The target is an ArnR1-like winged helix-turn-helix domain-containing protein from Methanosarcinaceae.

Target sequence: MEELIGFVTGNNNRKKLLSVLGSKKEMDADRIAKTMHVFRPSVDKIIEEMMEKELLERQGDNYRLTELGITVERTIQNI

Starting nanobody, numbered sequentially along the chain: QVQLVESGGGLVQAGGSLRLSCAASGSISGVINMGWYRQAPGKQRELVAAILRQGRIFYADSVKGRFTISRDNAKNTVYLQMNSLKPGDTAVYYCNLISAEDPDTPMYWGQGTQVTVSS

The predicted pose of the binder on its target:
Amino acid sequence: MEELIGFVTGNNNRKKLLSVLGSKKEMDADRIAKTMHVFRPSVDKIIEEMMEKELLERQGDNYRLTELGITVERTIQNI
Amino acid sequence: QVQLVESGGGLVQAGGSLRLSCAASGSISGVINMGWYRQAPGKQRELVAAILRQGRIFYADSVKGRFTISRDNAKNTVYLQMNSLKPGDTAVYYCNLISAEDPDTPMYWGQGTQVTVSS
């Protein structure tokens, strides 16, 4: 858990992505990029990193927080 | 509405053990995790342990190898077995859960149970 929190909080765009998806919202990568004001290639890389950590999952063309991702997001909000 | 009731806290000497319990009741559909946080006076609240619905378990580095979280799904109860207790474990321990029944995925908290570890 502390390792995952450090991974997210060590990068502002990881924090932003986690926050954007922090309710049970589903968003495709284009909408994520627009919402975060970040170029699409950078968003794609952040998505891949966070999926490797099992914080996000893909559903069709959309991305959402896993149950682990929600747990990490709520933990960051409450510490 | 979810109610969380913690029990099992108390005073123990360093090196001792305690077992905390937390029973969840009410609208418990969609619970995605249960866990324990702690807060000592003048310190930030910290996650101690969590168990996700699929069974994945997390511990704070400071308690690994000493604390064990477990769950009884039939009773919606989570346990924290605390062994080799140290004075630094002194805190109010809070049971917590996250529910996905509501789209806002709210957090629910118990009222806390005091754990005091004497030298």

All structures and outcomes here are computed by a structure prediction model rather than measured, and real binding may differ.

## Trial 1

The binder substitutions Ile32Asp, Arg53Ile and Phe58Ala are strongly disfavored relative to the starting design, the initial baseline. The calculation finds no reliable pose. In the baseline, CDR1 residue Ile32 packs against target Glu67 and Ile70, while in CDR2, Arg53 forms a salt bridge with target Glu67 and Phe58 rests on target Met1 and Leu68. The substitutions would replace a positive charge near Glu67 with a negative one and remove an aromatic contact, any of which could contribute.

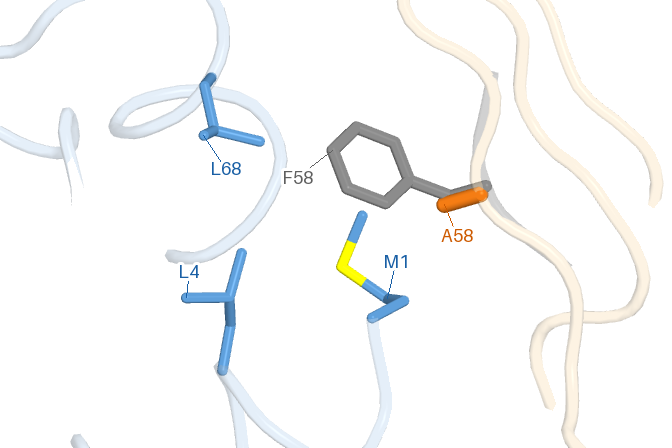
Phe58Ala, overlaid on the baseline pose near target Met1, Leu4 and Leu68, with the old side chain gray, the new one orange and target residues blue. Here and below, any dashes link polar atoms that lie close in one sampled model; the description keeps to bonds found in a majority of the models.

## Trial 2

With Ile32His, Leu52Tyr and Met107Asn, predicted binding is much weaker, and the binder's placement becomes uncertain. Besides Ile32, the trial replaces Leu52 in CDR2, which packs on target Leu68 and Thr71, and Met107 in CDR3, which lies against target Arg74 and Asn78. All three nonpolar side chains become more polar, and tyrosine may also be too bulky for its site.

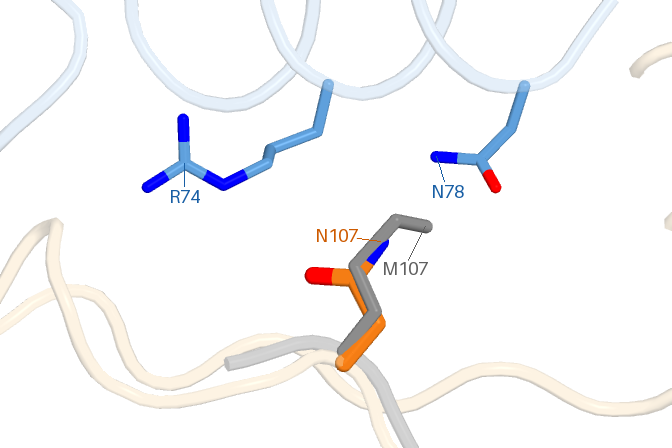
Met107Asn, overlaid on the baseline pose beside target Arg74 and Asn78.

## Trial 3

Arg53Glu, Arg56Tyr and Pro103His are predicted to weaken binding greatly. No dependable complex emerges. Binder Arg53 and Arg56, both in CDR2, normally pair with target Glu67 and Glu54, respectively, whereas Pro103 in CDR3 only grazes target Ser23 and Lys24. Removing both salt bridges and presenting a like charge to Glu67 is a plausible explanation.

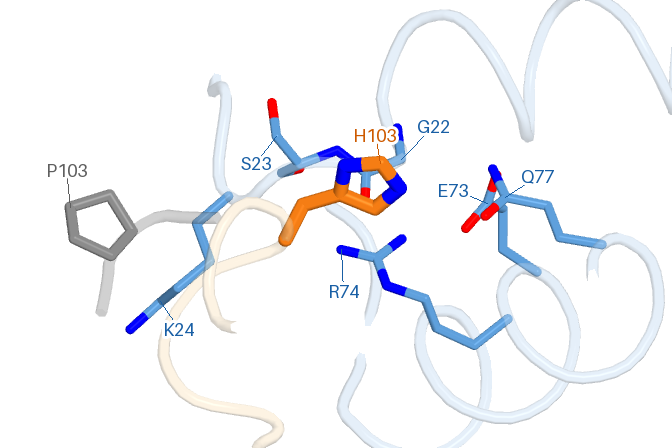
Pro103His, overlaid on the baseline pose near target Ser23, Lys24 and Arg74.

## Trial 4

The calculation strongly disfavors Leu52Arg, Arg56Pro and Asp104Glu, and it does not settle on a pose. Arginine would put a long, charged side chain where binder Leu52 meets target Leu68 and Thr71. Proline cannot maintain the salt bridge to target Glu54 and may distort CDR2. Binder Asp104 has a backbone hydrogen bond to target Arg74 that glutamate could in principle keep, so the CDR2 substitutions are the likelier causes.

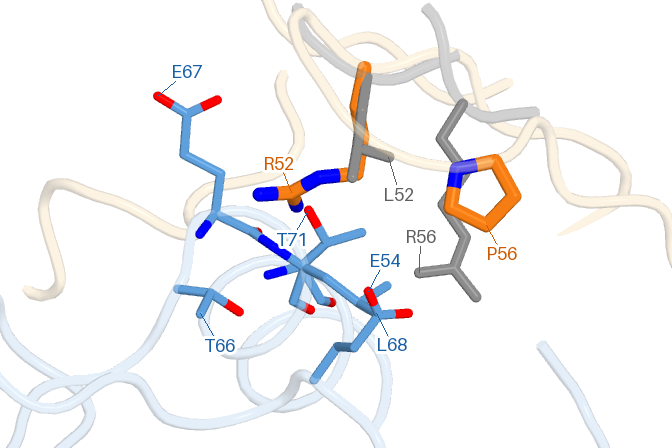
Leu52Arg and Arg56Pro, overlaid on the baseline pose near target Glu54, Leu68 and Thr71.

## Trial 5

Predicted binding is far weaker with Phe58Ile, Ile98Leu and Asp104Leu. The model cannot place this variant with confidence. Beta-branched isoleucine may fit poorly where binder Phe58 covers target Met1 and Leu68. In CDR3, the substitutions reshape the packing of Ile98 against target Arg74 and remove the negative charge of Asp104 near that same arginine. Their effects cannot be separated.

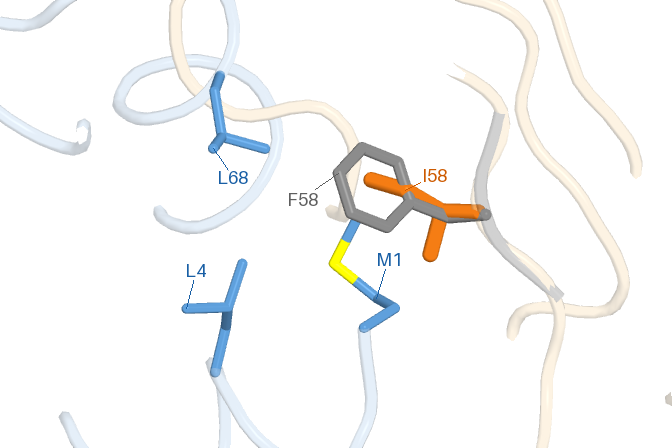
Phe58Ile, overlaid on the baseline pose beside target Met1, Leu4 and Leu68.

## Trial 6

Asn33Ser, Thr105Val and Met107Glu are predicted to strengthen binding greatly, and this variant becomes the baseline. Where binder Met107 simply packed, Glu107 forms a salt bridge with target Arg74 and a hydrogen bond with target Asn78. Framework Tyr37 of the binder also comes to rest against Asn78.

Other contacts recede. Ser33 only brushes target Thr71, to which Asn33 was hydrogen-bonded. Val105 gives up the threonine's packing on target Ile70 and its hydrogen bonds to Arg74, and binder Asp104 loses its backbone bond to Arg74. The charge pairing of Glu107 probably outweighs these losses, although it is not tested alone.

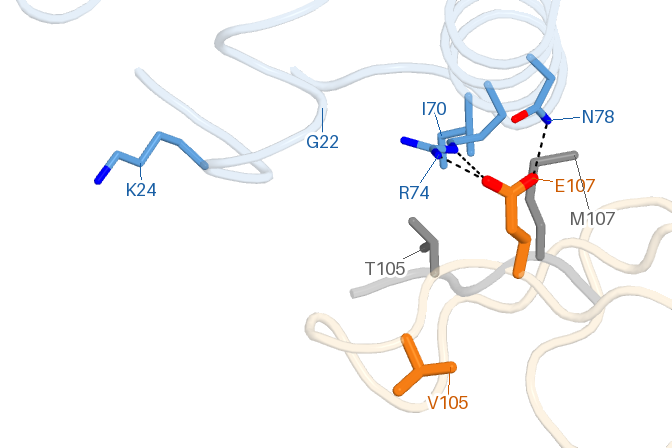
Met107Glu and Thr105Val, with target Ile70, Arg74 and Asn78.

## Trial 7

Leu52Glu, Arg56His and Ile98Leu are heavily disfavored by the calculation, which yields no trustworthy pose. Glutamate would bring a negative charge to the binder's contact with target Leu68 and Thr71, close to target Glu67. Histidine, shorter and mostly neutral, is a poor replacement for arginine opposite target Glu54. The change to binder Ile98, which in this baseline packs on target Thr71 and Arg74, is chemically milder.

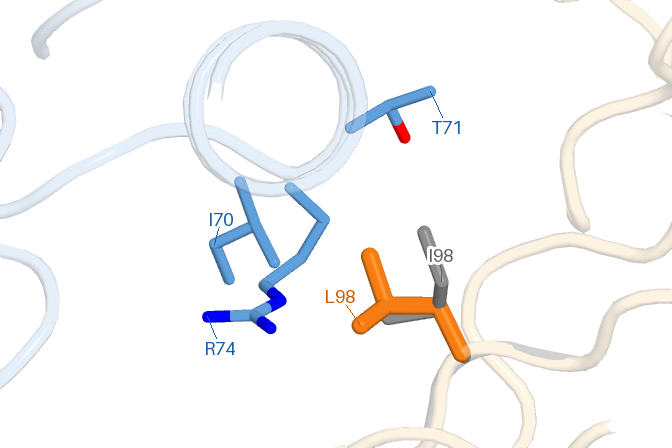
Ile98Leu, overlaid on the baseline pose near target Ile70, Thr71 and Arg74.

## Trial 8

With Leu52Val, Arg53Gly and Ala100Arg, predicted binding is stronger, and all three are carried into the new baseline. Binder Gly53 scarcely reaches target Glu67, but Arg100 takes over the salt bridge from CDR3, where alanine had no persistent contact. The smaller Val52 keeps target Thr71 and packs on Glu67 in place of Leu68. Glu67 can therefore be paired from either loop, though the gain may come from the new geometry, the packing of valine or both.

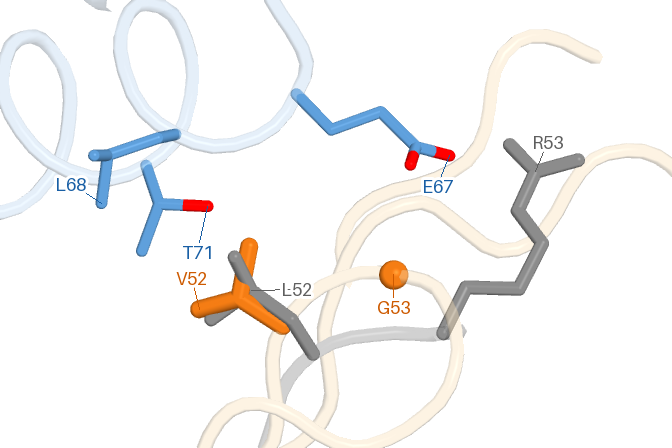
Leu52Val and Arg53Gly, with target Glu67, Leu68 and Thr71.

## Trial 9

Val105Thr, Pro106Phe and Glu107Leu are predicted to weaken binding sharply. Binder Thr105 regains its packing on target Ile70 and a hydrogen bond to target Arg74, but Phe106 does not keep the proline's contact with Arg74. Leu107 cannot form the salt bridge and only skims target Asn78. Binder framework residues also let go: Tyr37 loses its hydrogen bond and packing with Asn78, and Arg45 its hydrogen bond to that residue's backbone. This suggests that Glu107 helps secure the surrounding interface.

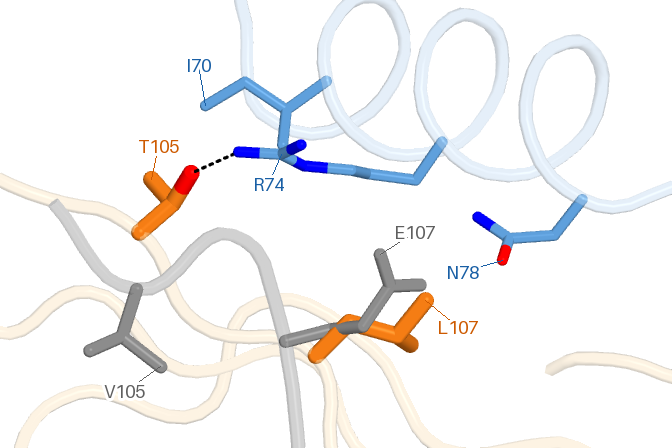
Glu107Leu and Val105Thr, with target Ile70, Arg74 and Asn78.

## Trial 10

Ser33Lys, Asn96Asp and Arg100Gly give much weaker predicted binding. Binder Lys33 packs on target Thr71, as serine does in the baseline, and Asp96 loses the asparagine's marginal contact with target Asn78. Gly100 abandons the salt bridge to target Glu67, and binder Pro106 slips off target Arg74. With glycine already at position 53, neither loop offers Glu67 its former arginine partner, which may account for part of the decline.

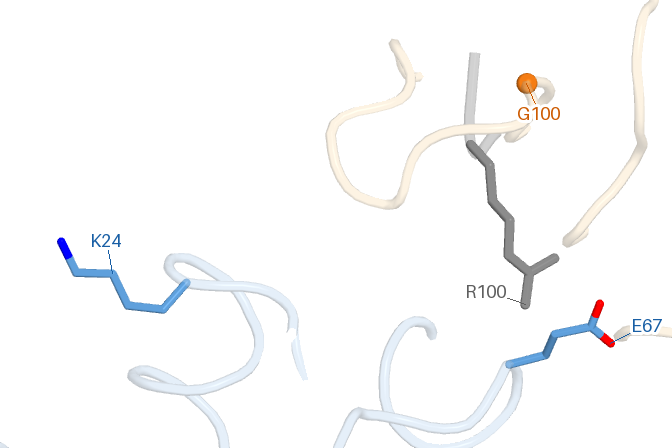
Arg100Gly, with target Lys24 and Glu67.

## Trial 11

The calculation disfavors Val52Ala, Asp102Glu and Pro103Asn. Binder Ala52 retains target Thr71 but no longer reaches target Glu67. In CDR3, position 102 stays clear of the target and Asn103 just touches target Lys24. The binder also loses the Arg100 salt bridge and the Pro106 packing. New contacts, from binder Arg56 to target Leu68 and from binder Val105 to target Ser23 and Arg74, apparently do not compensate. Alanine may be too small for its site.

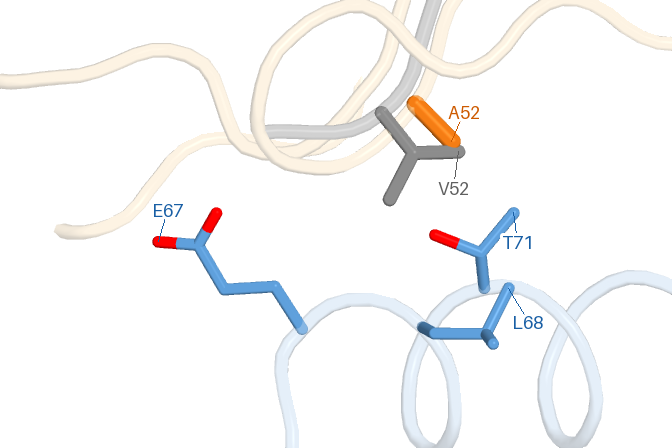
Val52Ala, with target Glu67, Leu68 and Thr71.

## Trial 12

Predicted binding is essentially unchanged by Phe58Tyr, Asp102Arg and Pro106Gln, so the baseline stays. Binder Tyr58 preserves the aromatic packing on target Met1 and Leu68. Position 102 has no lasting target contact with either charge, which may explain why the reversal is tolerated. Gln106 drops the proline's contact with target Arg74, while binder Val105 picks up target Ile70.

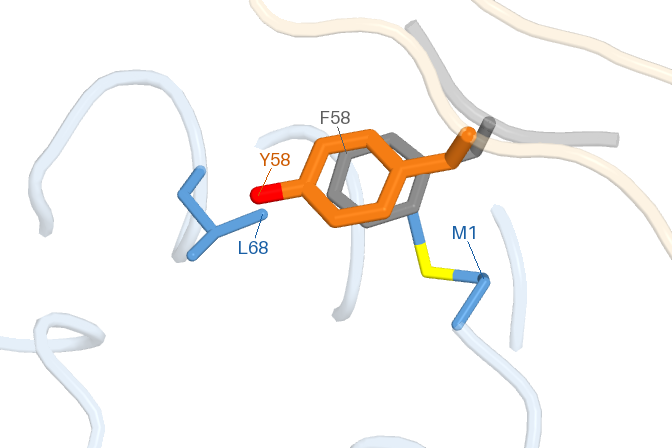
Phe58Tyr, with target Met1 and Leu68.

## Trial 13

Phe58Leu, Asp102Gly and Pro106Leu are neither favored nor disfavored, and are not carried forward. Binder Leu58 still packs on target Met1 and Leu68, so a ring appears unnecessary. Gly102 and Leu106 make no consistent target contact. The binder's Arg100 salt bridge to target Glu67 is lost, perhaps offset by Arg56 packing on target Leu68 and by Val105 packing on target Ile70 and forming a backbone hydrogen bond to target Arg74.

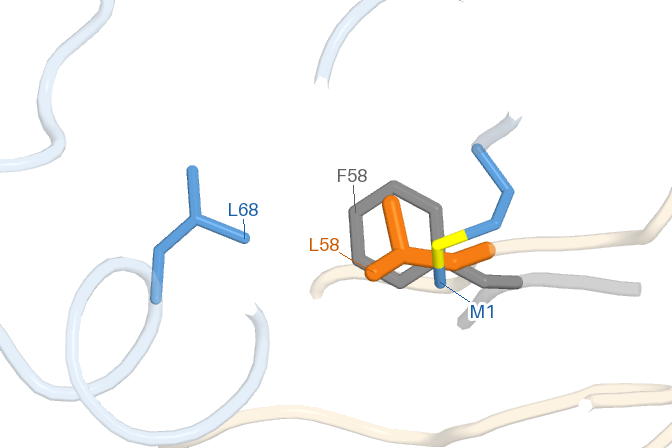
Phe58Leu, with target Met1 and Leu68.

## Trial 14

Ser33Gly, Arg56Lys and Arg100Lys weaken predicted binding markedly, leaving the pose unresolved. Both lysines keep a positive charge, but they lack the reach and the paired hydrogen bonds that arginine can offer target Glu54 and Glu67. Glycine also removes the small side chain that rests on target Thr71 and may loosen CDR1. Preserving charge is not enough in this combination.

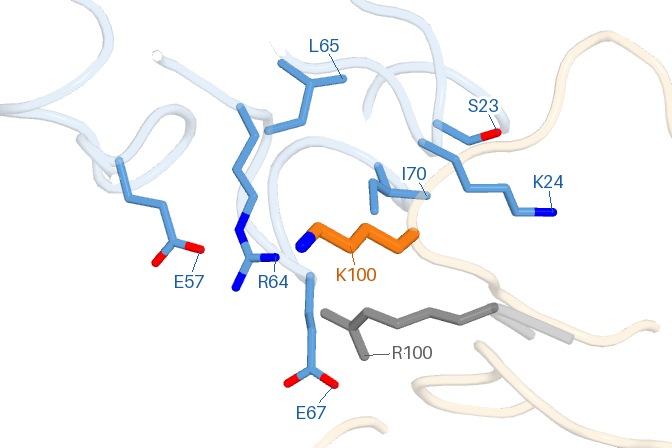
Arg100Lys, overlaid on the baseline pose near target Lys24, Glu57 and Glu67.

## Trial 15

For Val52Phe, Arg56Leu and Glu107Tyr, predicted binding is far weaker, and no well-defined complex results. The binder loses the charges that pair with target Glu54 and Arg74. Phenylalanine may also crowd the space that valine fills against target Glu67 and Thr71.

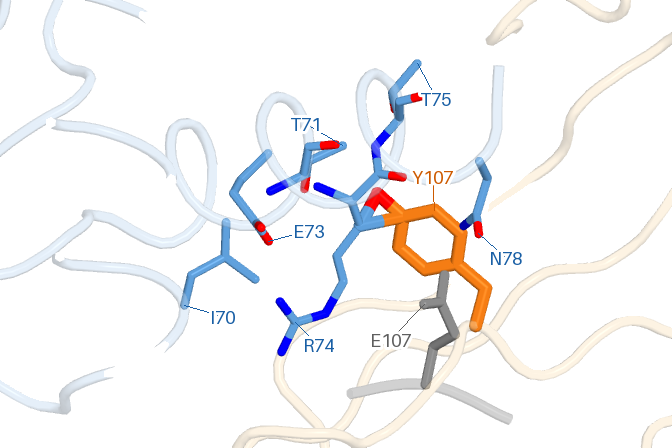
Glu107Tyr, with target Arg74, Thr75 and Asn78.

## Trial 16

Ser33Asn, Ile98Leu and Pro106Leu are predicted to weaken binding. Binder Asn33 restores the hydrogen bond to target Thr71, whereas Leu98 loses Thr71 and keeps only target Arg74. Leu106 disengages, and binder Val105 gains packing on target Ile70 and Arg74, with a backbone hydrogen bond to the latter. The salt bridges of binder Arg100 and Glu107 both disappear, a likely source of the decline. Since Pro106Leu is tolerated in trial 13, the other substitutions are the more probable triggers.

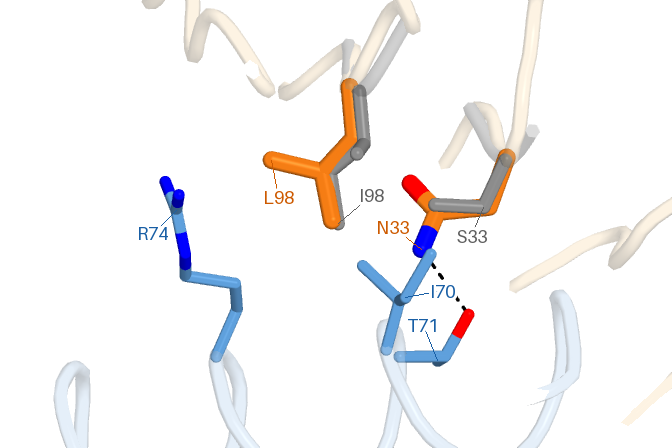
Ile98Leu and Ser33Asn, with target Ile70, Thr71 and Arg74.

## Final design and target preferences

The best design is the trial 8 variant, which carries Asn33Ser, Leu52Val, Arg53Gly, Ala100Arg, Thr105Val and Met107Glu. Its predicted binding is far stronger than that of the starting design, and its interface is modelled with confidence.

Final sequence: QVQLVESGGGLVQAGGSLRLSCAASGSISGVISMGWYRQAPGKQRELVAAIVGQGRIFYADSVKGRFTISRDNAKNTVYLQMNSLKPGDTAVYYCNLISREDPDVPEYWGQGTQVTVSS

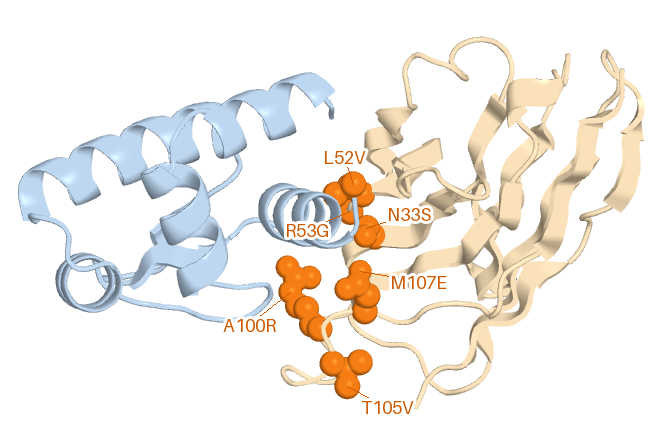
The final complex, with the target pale blue, the binder pale orange and side chains that differ from the start as orange spheres.

The predictions favor a binder that matches the charges on and near the target helix running from Glu67 to Asn78, though every trial combines substitutions and preferences at single positions are inferred. Glutamate at binder position 107 suits target Arg74 and Asn78, supported at Asn78 by framework Tyr37, Arg45 and Trp109. Arginine at position 100 suits target Glu67, although other contacts may offset the loss of this bridge. Arginine is also preferred at position 56, opposite target Glu54: every variant replacing it, even with lysine, lacks a reliable pose.

Around these charges, the predictions favor compact packing: valine at binder position 52, serine at 33 and isoleucine at 98, all against target Thr71. Phenylalanine, tyrosine or leucine at 58 can cover target Met1 and Leu68. Binder Ile32, against target Glu67 and Ile70, and Leu47, against target Met1 and Thr75, complete the surface. Positions 102 and 106 accept varied side chains.

The changes to avoid, according to the calculation, are aromatic or charged residues at binder position 52, alanine or isoleucine at 58, and removal of Arg56 or Glu107. Extra contacts at position 33 or 105 do not appear to repay the loss of the Glu107 salt bridge.